Designing a minibinder for queuine tRNA-ribosyltransferase

Target sequence: MPQLPVEKPNHLLGIGDLPSIEQAVVLGIDTFDSSHPTRCARHGLLFSNSGNVKILQTSYKNAFEPIDAECTCIVCTKYTKAYIHHLFKAHEITGLTLATIHNLHFMVQLMNNYRQRILNGEI

Starting binder sequence: GFISRFLRLFRRYFKNKKKRIKLLIELLISAMRAKTKRERRSFRRFGRRLRRFARRRLRKLRKKKKKREDILDVFEINLLSSAIEDI

Predicted starting complex, target first:
């Protein structure tokens, strides 16, 4: 059964992908869930090119790599999945802040990627 | 204060994508570090102002049939200001 609860990521949206951005550009900003990246971040779902990271999973307790190896945000340049996992498990507000910065930076990078594809004639 | 300084710099650097994004992220970080309910409320109100500005500008750009890449610039402002509004 598909689940669409407000506090969980929408299975249909994935990571706030390029099709969702394209729809918002074509059909208008109202078709884009601009709260989705921050809602995901608050619940520990972090966007990554290699697949979303549910940071609360125990497998990340000792994962000493950034959320996304290709990401250049200040979170990925300074902190590991393990550190952010710890902050979430300890209910530290800093964890929410770092997750939010990362998810928003990731979305900005997706938009920049879309821009480059437009400029290169790919779409 | 901080919001007044942000508005001056934001208006000055609106056409410069790198500086605009840097300013918006700095505003977001400041909003998330707010310690009192009054401070958080002030940042949320300001986020709403920025989001309304972005939506109005987007409508104008679409009416003028501006390029998709220019529309994305305003879309980025809407995304970041919405995050500030939600703190």

All structures and outcomes here are computed predictions, and none has been tested by experiment.

Round 1. What does R68K, in the binder's fourth helix, do to the starting design? Result: It is predicted to weaken binding. Binder Arg68 rests against target Val25 and Ile118 and hydrogen bonds to the backbone of Ile123, whereas the lysine variant cannot be placed reliably. Lysine keeps the charge, so arginine's reach and flat guanidinium group may be what matters. The starting design remains the parent sequence, the best so far and the basis for the next round.

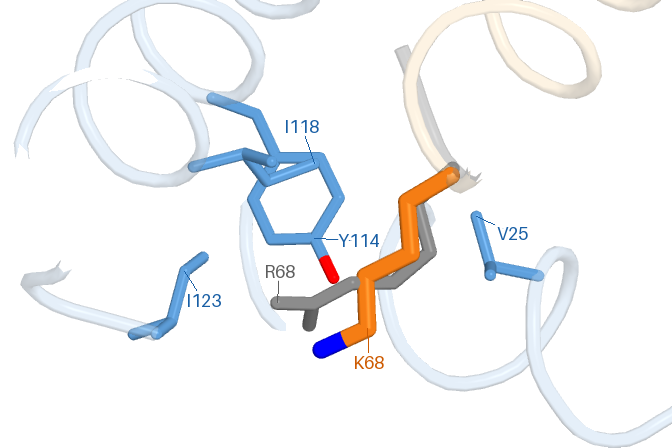
R68K beside target Val25, Tyr114, Ile118 and Ile123, with the old side chain gray, the new one orange and target residues blue. The close-ups each come from a single predicted structure, whose polar contacts are dashed; the text follows the consensus of the predictions, so the two can differ.

Round 2. How does R68W fare? Result: This variant is a poorer predicted binder and is dropped. Its position on the target is uncertain. Tryptophan offers ample nonpolar surface, but its rigid rings probably cannot both follow target Val25 and Ile118 and reach the backbone beyond.

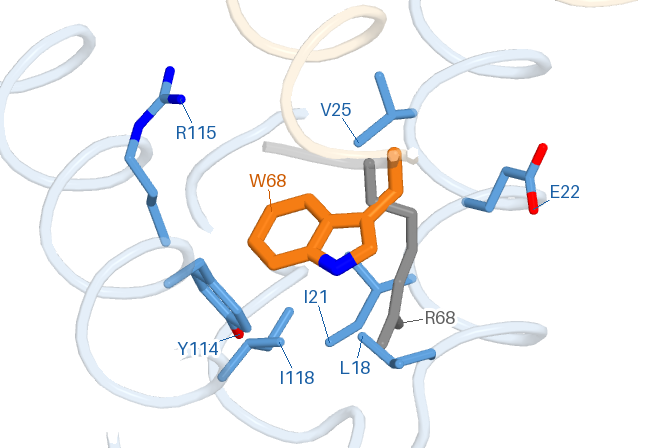
R68W with target Val25, Tyr114, Arg115 and Ile118.

Round 3. What happens when M32K, in the second helix, accompanies R68K? Result: The pair is predicted to be severely damaging and is discarded. Binder Met32 lies against target Thr97 and Thr100, and no dependable arrangement emerges once both residues change. R68K alone cost less, which suggests that a charge at position 32 adds harm, perhaps because it would be partly buried.

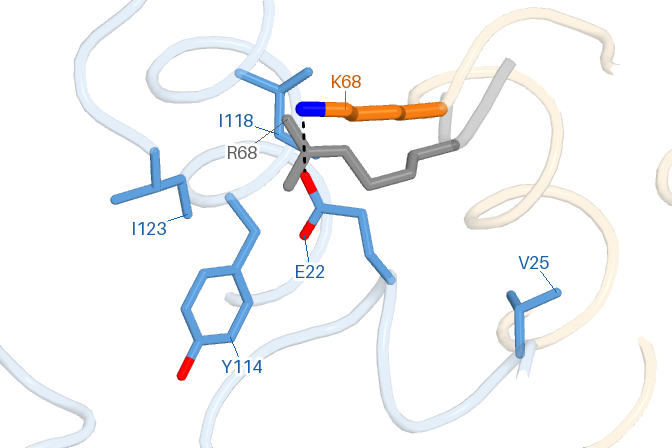
R68K, from the double variant, with target Val25, Tyr114, Ile118 and Ile123.

Round 4. What is the effect of R68G? Result: It comes out behind in the prediction, leaving the parent sequence unchanged. The complex is poorly defined. Glycine has no side chain to meet target Val25, Ile118 or Ile123, and its flexibility may also loosen the helix.

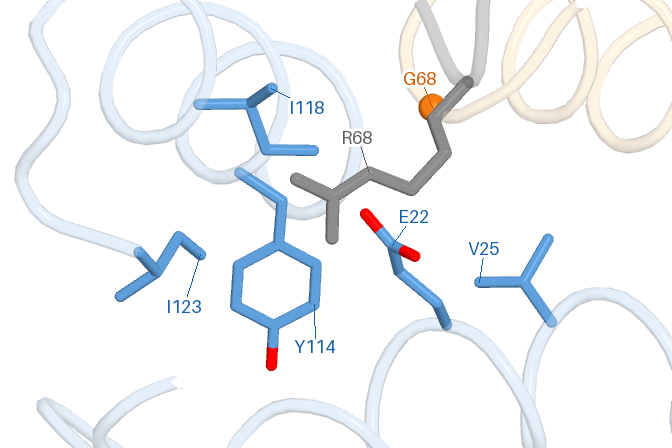
R68G with target Val25, Tyr114, Ile118 and Ile123.

Round 5. How does D73P, further along the fourth helix, compare? Result: It is predicted to bind far more weakly and is set aside. Binder Asp73 forms a salt bridge with target Arg115, while the proline variant has no clear docking position. Proline removes the charge and lacks the backbone NH that a helix relies on, so it probably does harm in both ways.

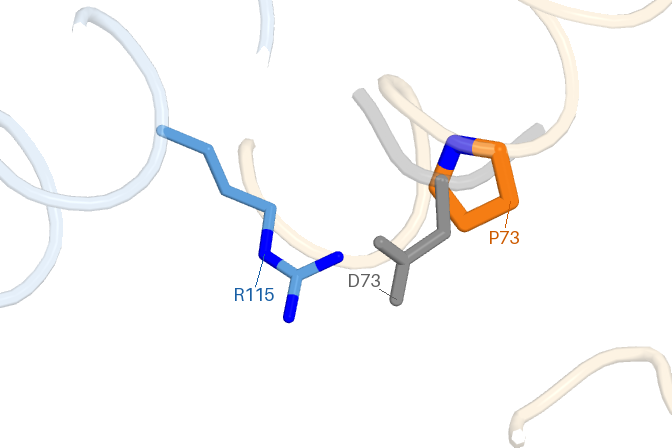
D73P with target Arg115.

Round 6. What follows from R68I? Result: The variant falls far behind in the prediction and is not kept. Its placement is unresolved. Isoleucine might seem a match for target Val25 and Ile118, but it is short and branched, with no side-chain donor for the Ile123 backbone. Nonpolar character alone appears insufficient here.

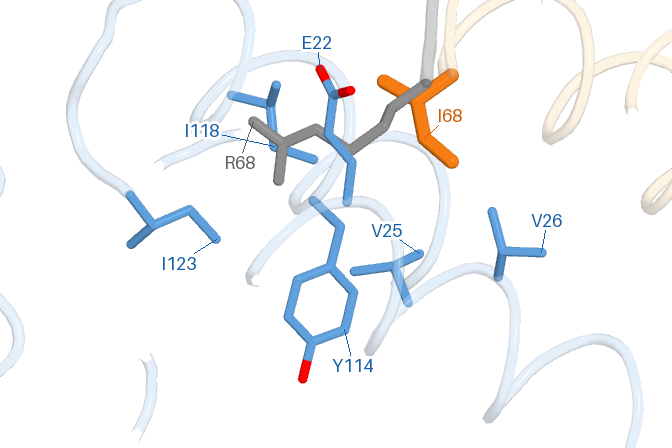
R68I with target Val25, Val26, Ile118 and Ile123.

Round 7. What does D73L do? Result: The substitution is predicted to be damaging, so the parent sequence stands. No trustworthy complex is obtained. Leucine suits a helix but cannot pair with target Arg115, which points to the value of the acid itself. The milder loss than with proline fits a backbone left intact.

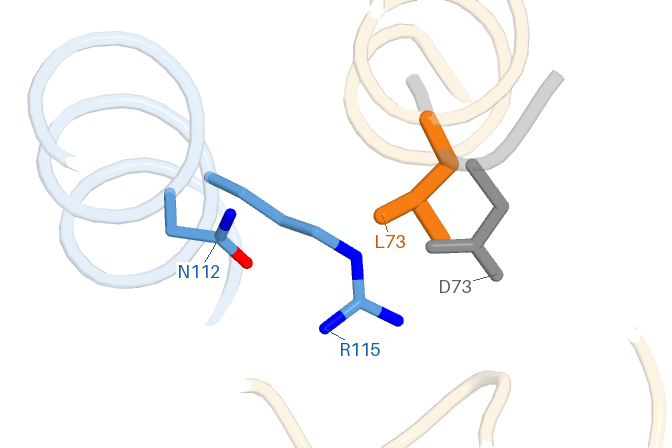
D73L with target Asn112 and Arg115.

Round 8. How do M32H and F75L perform together? Result: The pair is predicted to strengthen binding and is carried into a new parent sequence. Binder His32 keeps methionine's contact with target Thr97 and Thr100 and adds a hydrogen bond to Thr97. Binder Leu75 meets the same target residues as the phenylalanine did, Ala24, Ile29, Phe32 and Met111, and may fit this nonpolar patch more easily. Meanwhile binder Asp86 trades a hydrogen bond with target Ser35 for a salt bridge with Arg42. This round cannot credit either substitution separately.

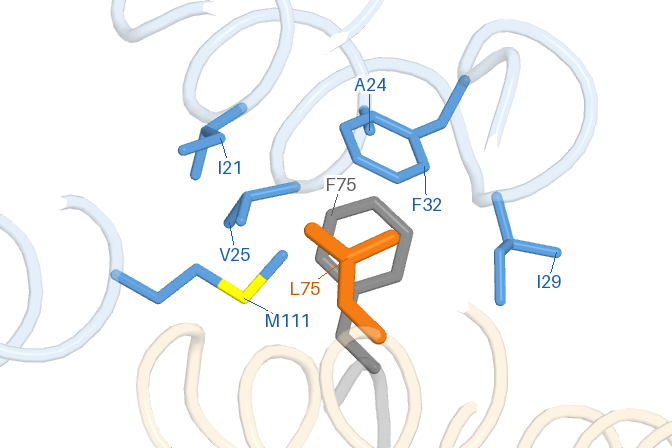
F75L with target Ala24, Ile29, Phe32 and Met111.

Round 9. What does R68K do in this new background? Result: It gives a poorer predicted binder and is dropped. Binder Lys68 still touches target Val25 and Ile118, but the hydrogen bond to the Ile123 backbone is gone. The distant salt bridge between binder Asp86 and target Arg42 also disappears. Arginine's hydrogen bond may therefore help set the position of the whole helix.

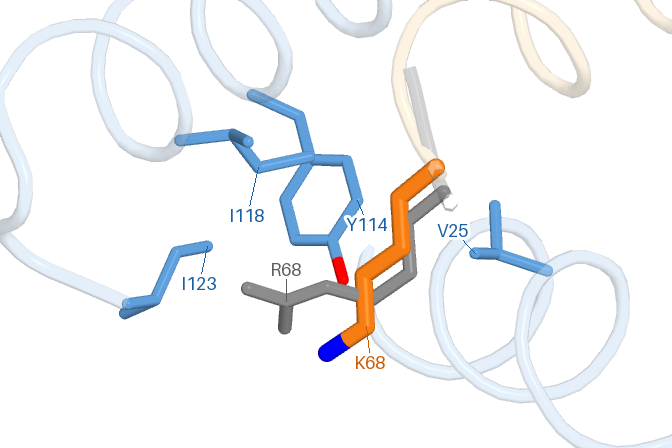
R68K with target Val25, Tyr114, Ile118 and Ile123.

Round 10. What comes of combining R68Y and E69L? Result: Together they are predicted to weaken binding greatly, and neither is retained. In the parent sequence, binder Glu69 touches target Leu119 and hydrogen bonds through its backbone to Arg115, next to the contacts made by binder Arg68. The variant has no reliable placement. Replacing both flexible, charged side chains probably unsettles this end of the helix, though their shares cannot be separated.

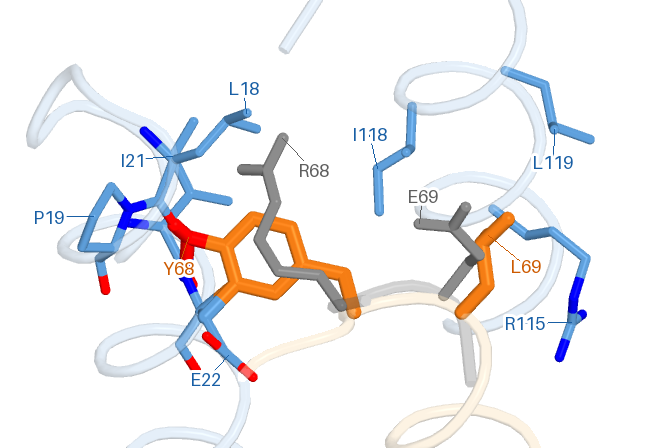
R68Y and E69L with target Glu22, Arg115, Ile118 and Leu119.

Round 11. How does the binder respond to N78G? Result: It is a much poorer predicted binder, and the change is discarded. Binder Asn78 leans on target Ile29, whereas the glycine variant's fit is left in doubt. Such a modest contact hardly explains the size of the loss, so glycine in the middle of the fourth helix may be destabilizing it.

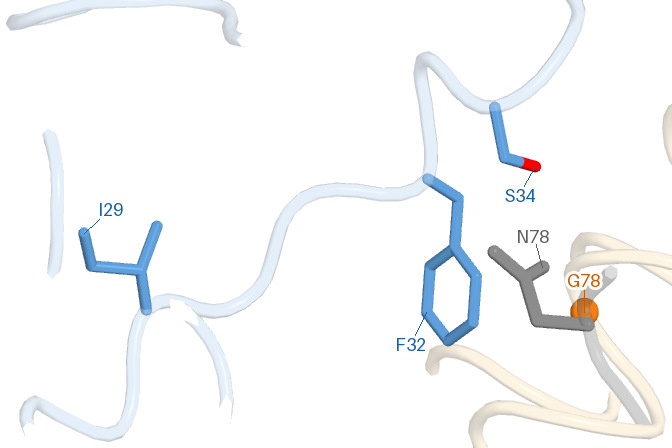
N78G with target Ile29, Phe32 and Ser34.

Round 12. What about E69F? Result: It is predicted to be highly damaging and is not adopted. The variant does not dock convincingly. Binder Glu69 uses its backbone to hydrogen bond to target Arg115, and phenylalanine could in principle do that while touching Leu119, so the contacts do not explain the outcome. Added bulk or the loss of negative charge near Arg115 may contribute.

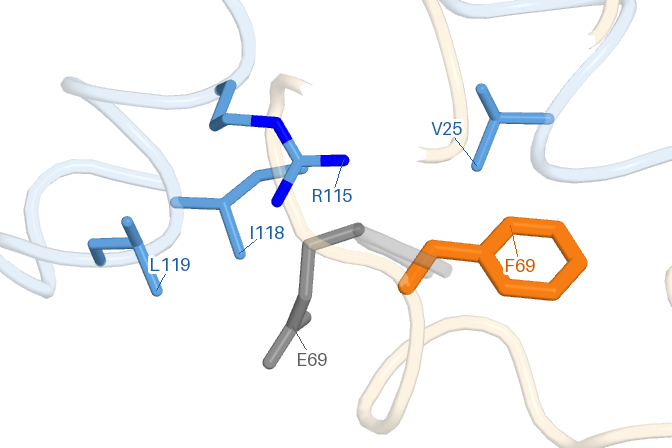
E69F overlaid on the parent's pose, with target Val25, Arg115, Ile118 and Leu119.

Round 13. What is the outcome of S82F, late in the fourth helix? Result: The variant is predicted to bind much more weakly, and the parent sequence stays. Binder Ser82 sits against target Ser34 and hydrogen bonds to it. With phenylalanine, no firm arrangement is found. The ring lacks the hydroxyl and is probably too large for this close, polar contact.

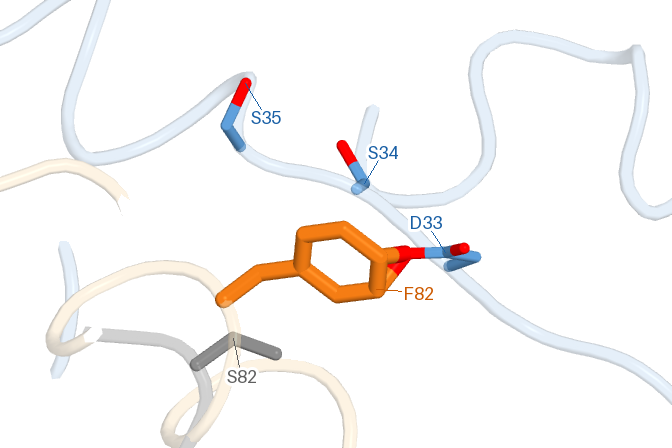
S82F with target Asp33, Ser34 and Ser35.

Round 14. Where does R68Q leave the design? Result: It comes out far behind in the prediction and is dropped. How it would sit on the target is unclear. Glutamine can donate hydrogen bonds, but it is shorter than arginine and uncharged, and may fail to reach past target Val25 and Ile118 to the Ile123 backbone.

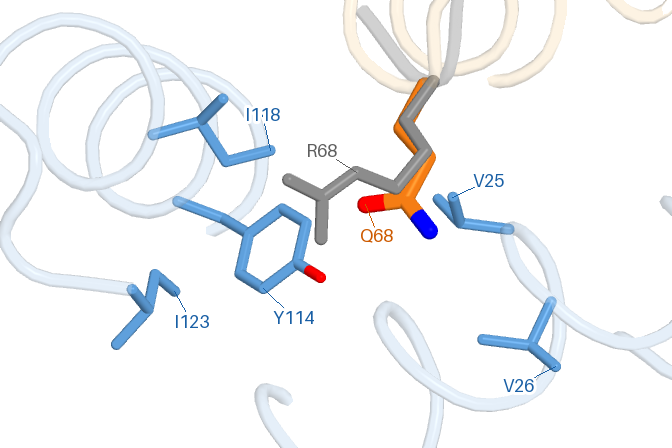
R68Q with target Val25, Tyr114, Ile118 and Ile123.

Round 15. What does L28F, in the second helix, change? Result: It is predicted to be advantageous and joins the parent sequence. Binder Leu28 touched target Ile101, and Phe28 keeps that contact while extending to Thr100. The broader ring probably covers more of this target helix, where isoleucine and the threonine methyl group offer nonpolar surface.

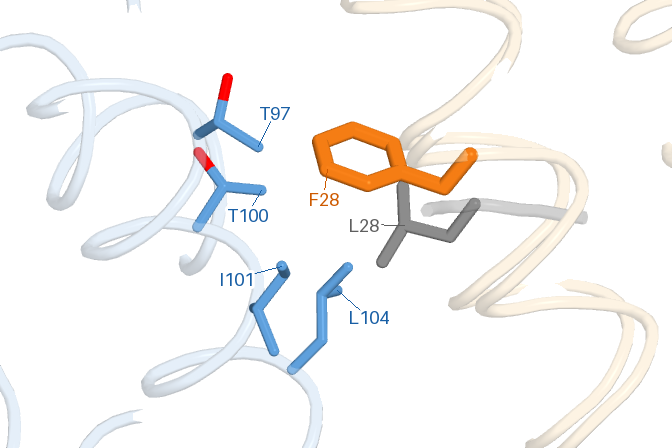
L28F with target Thr97, Thr100, Ile101 and Leu104.

Round 16. How does L72Q, in the fourth helix, fare? Result: It is predicted to weaken binding sharply and is set aside. Binder Leu72 nestles among target Val25, Met111, Tyr114 and Arg115, while the glutamine variant cannot be positioned with confidence. Burying a polar amide in this largely nonpolar pocket is the likely cost.

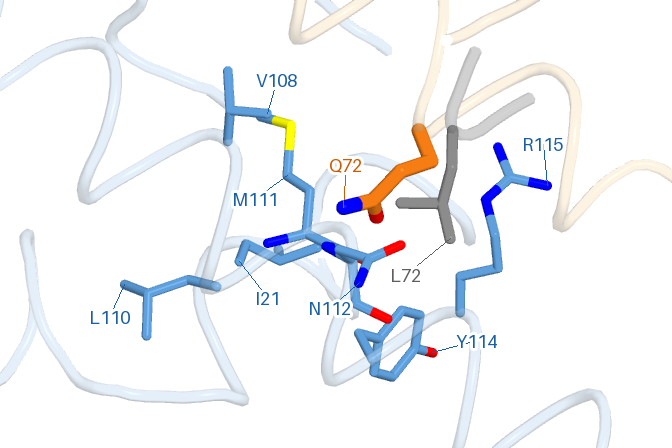
L72Q overlaid on the parent's pose, with target Ile21, Met111, Tyr114 and Arg115.

Round 17. What is the effect of L80F, in the same helix? Result: The variant is predicted to bind far more tightly and becomes the parent sequence. Binder Leu80 had no consistent contact in the previous parent, whereas Phe80 reaches target Leu104 and Val108, plausibly filling a nonpolar gap. Its neighbors adjust: binder Leu79 leaves target Leu104 and gains Phe32 and Met111. Further away, binder Glu69 picks up target Ile118, and binder Leu72 loses target Val25.

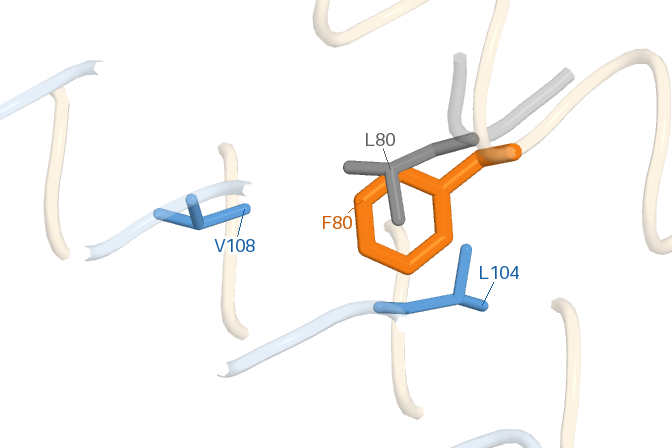
L80F with target Leu104 and Val108.

Round 18. What happens with H32M, which restores the starting residue? Result: It comes out ahead in the prediction and is carried forward. Binder Met32 touches target Ile93 and Thr97, as histidine did, but gives up the hydrogen bond to Thr97. Elsewhere, binder Ile25 gains target Ile101, binder Leu72 regains target Val25, and binder Phe80 loses target Val108. A flexible nonpolar chain seems to suit this site better than the hydrogen bond. This hints that F75L drove the gain in round 8, although the background has since changed.

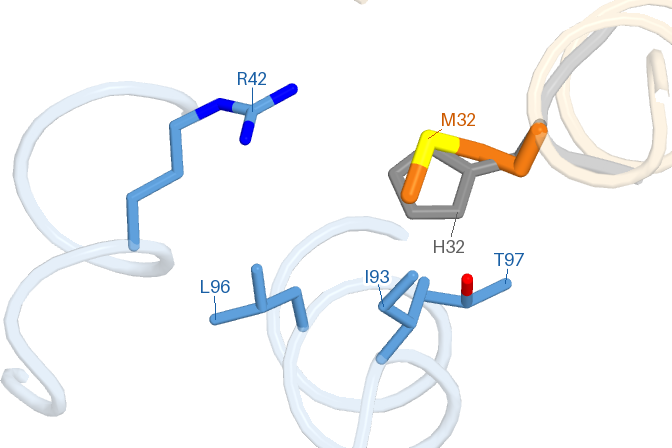
H32M with target Arg42, Ile93, Leu96 and Thr97.

Round 19. How do L72I and I87V, the latter at the binder's C-terminus, compare? Result: The pair is predicted to be tolerated, with essentially no change, so the parent sequence is kept. Binder Ile72 holds on to target Met111, Tyr114 and Arg115 but loses Val25. Binder Ile87 only grazed target Arg42, and Val87 has no lasting contact, while binder Phe80 recovers target Val108. Set beside L72Q, this suggests that position 72 needs nonpolar character more than an exact shape.

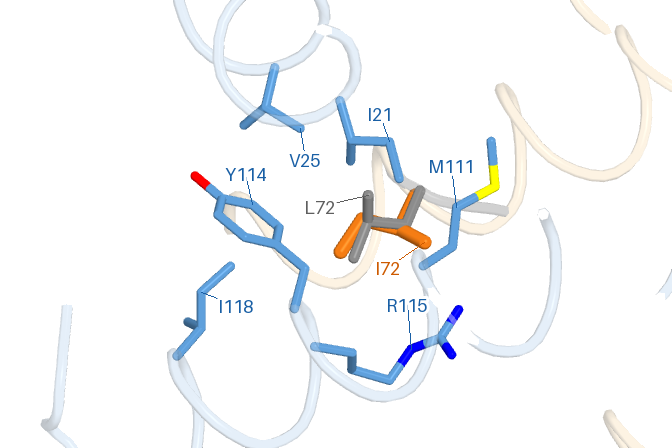
L72I with target Val25, Met111, Tyr114 and Arg115.

The best design overall comes from round 18 and differs from the start by L28F, F75L and L80F. It is a far better predicted binder than the starting design, and its interface is modelled with confidence.

Final binder sequence: GFISRFLRLFRRYFKNKKKRIKLLIELFISAMRAKTKRERRSFRRFGRRLRRFARRRLRKLRKKKKKREDILDVLEINLFSSAIEDI

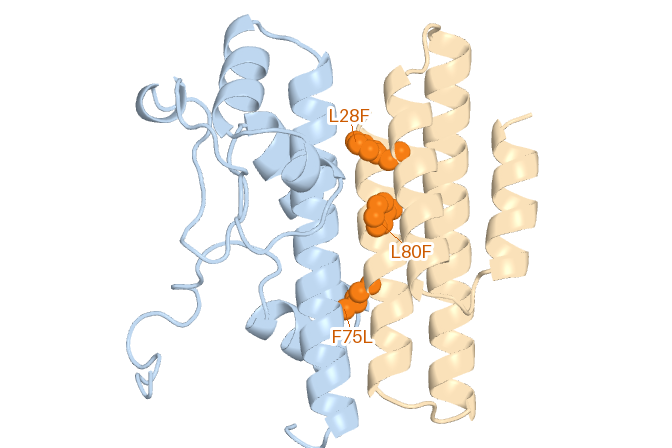
The final complex, with the target pale blue, the binder pale orange and side chains that differ from the start shown as orange spheres.

The predictions favor a binder whose fourth helix lays nonpolar side chains across the target. That means leucine or a similar residue at position 72 against target Met111 and Tyr114, Leu75 and Leu79 around target Phe32 and Met111, and phenylalanine at position 80 against target Leu104. In the second helix, they favor Phe28 against target Thr100 and Ile101, and Met32 against target Ile93 and Thr97.

Polar contacts frame this core. Binder Arg68, which reaches the backbone of target Ile123, outperforms every replacement tried. The predictions also favor an acid at position 73 for target Arg115, a small hydrogen-bonding residue at position 82 for target Ser34, and keeping Glu69 and Asn78. Binder Glu76 and Asp86 form salt bridges with target Arg115 and Arg42, though neither was varied. The changes to avoid are glycine or proline in the fourth helix, large rings at positions 68, 69 and 82, a polar side chain at 72 and, probably, lysine at 32.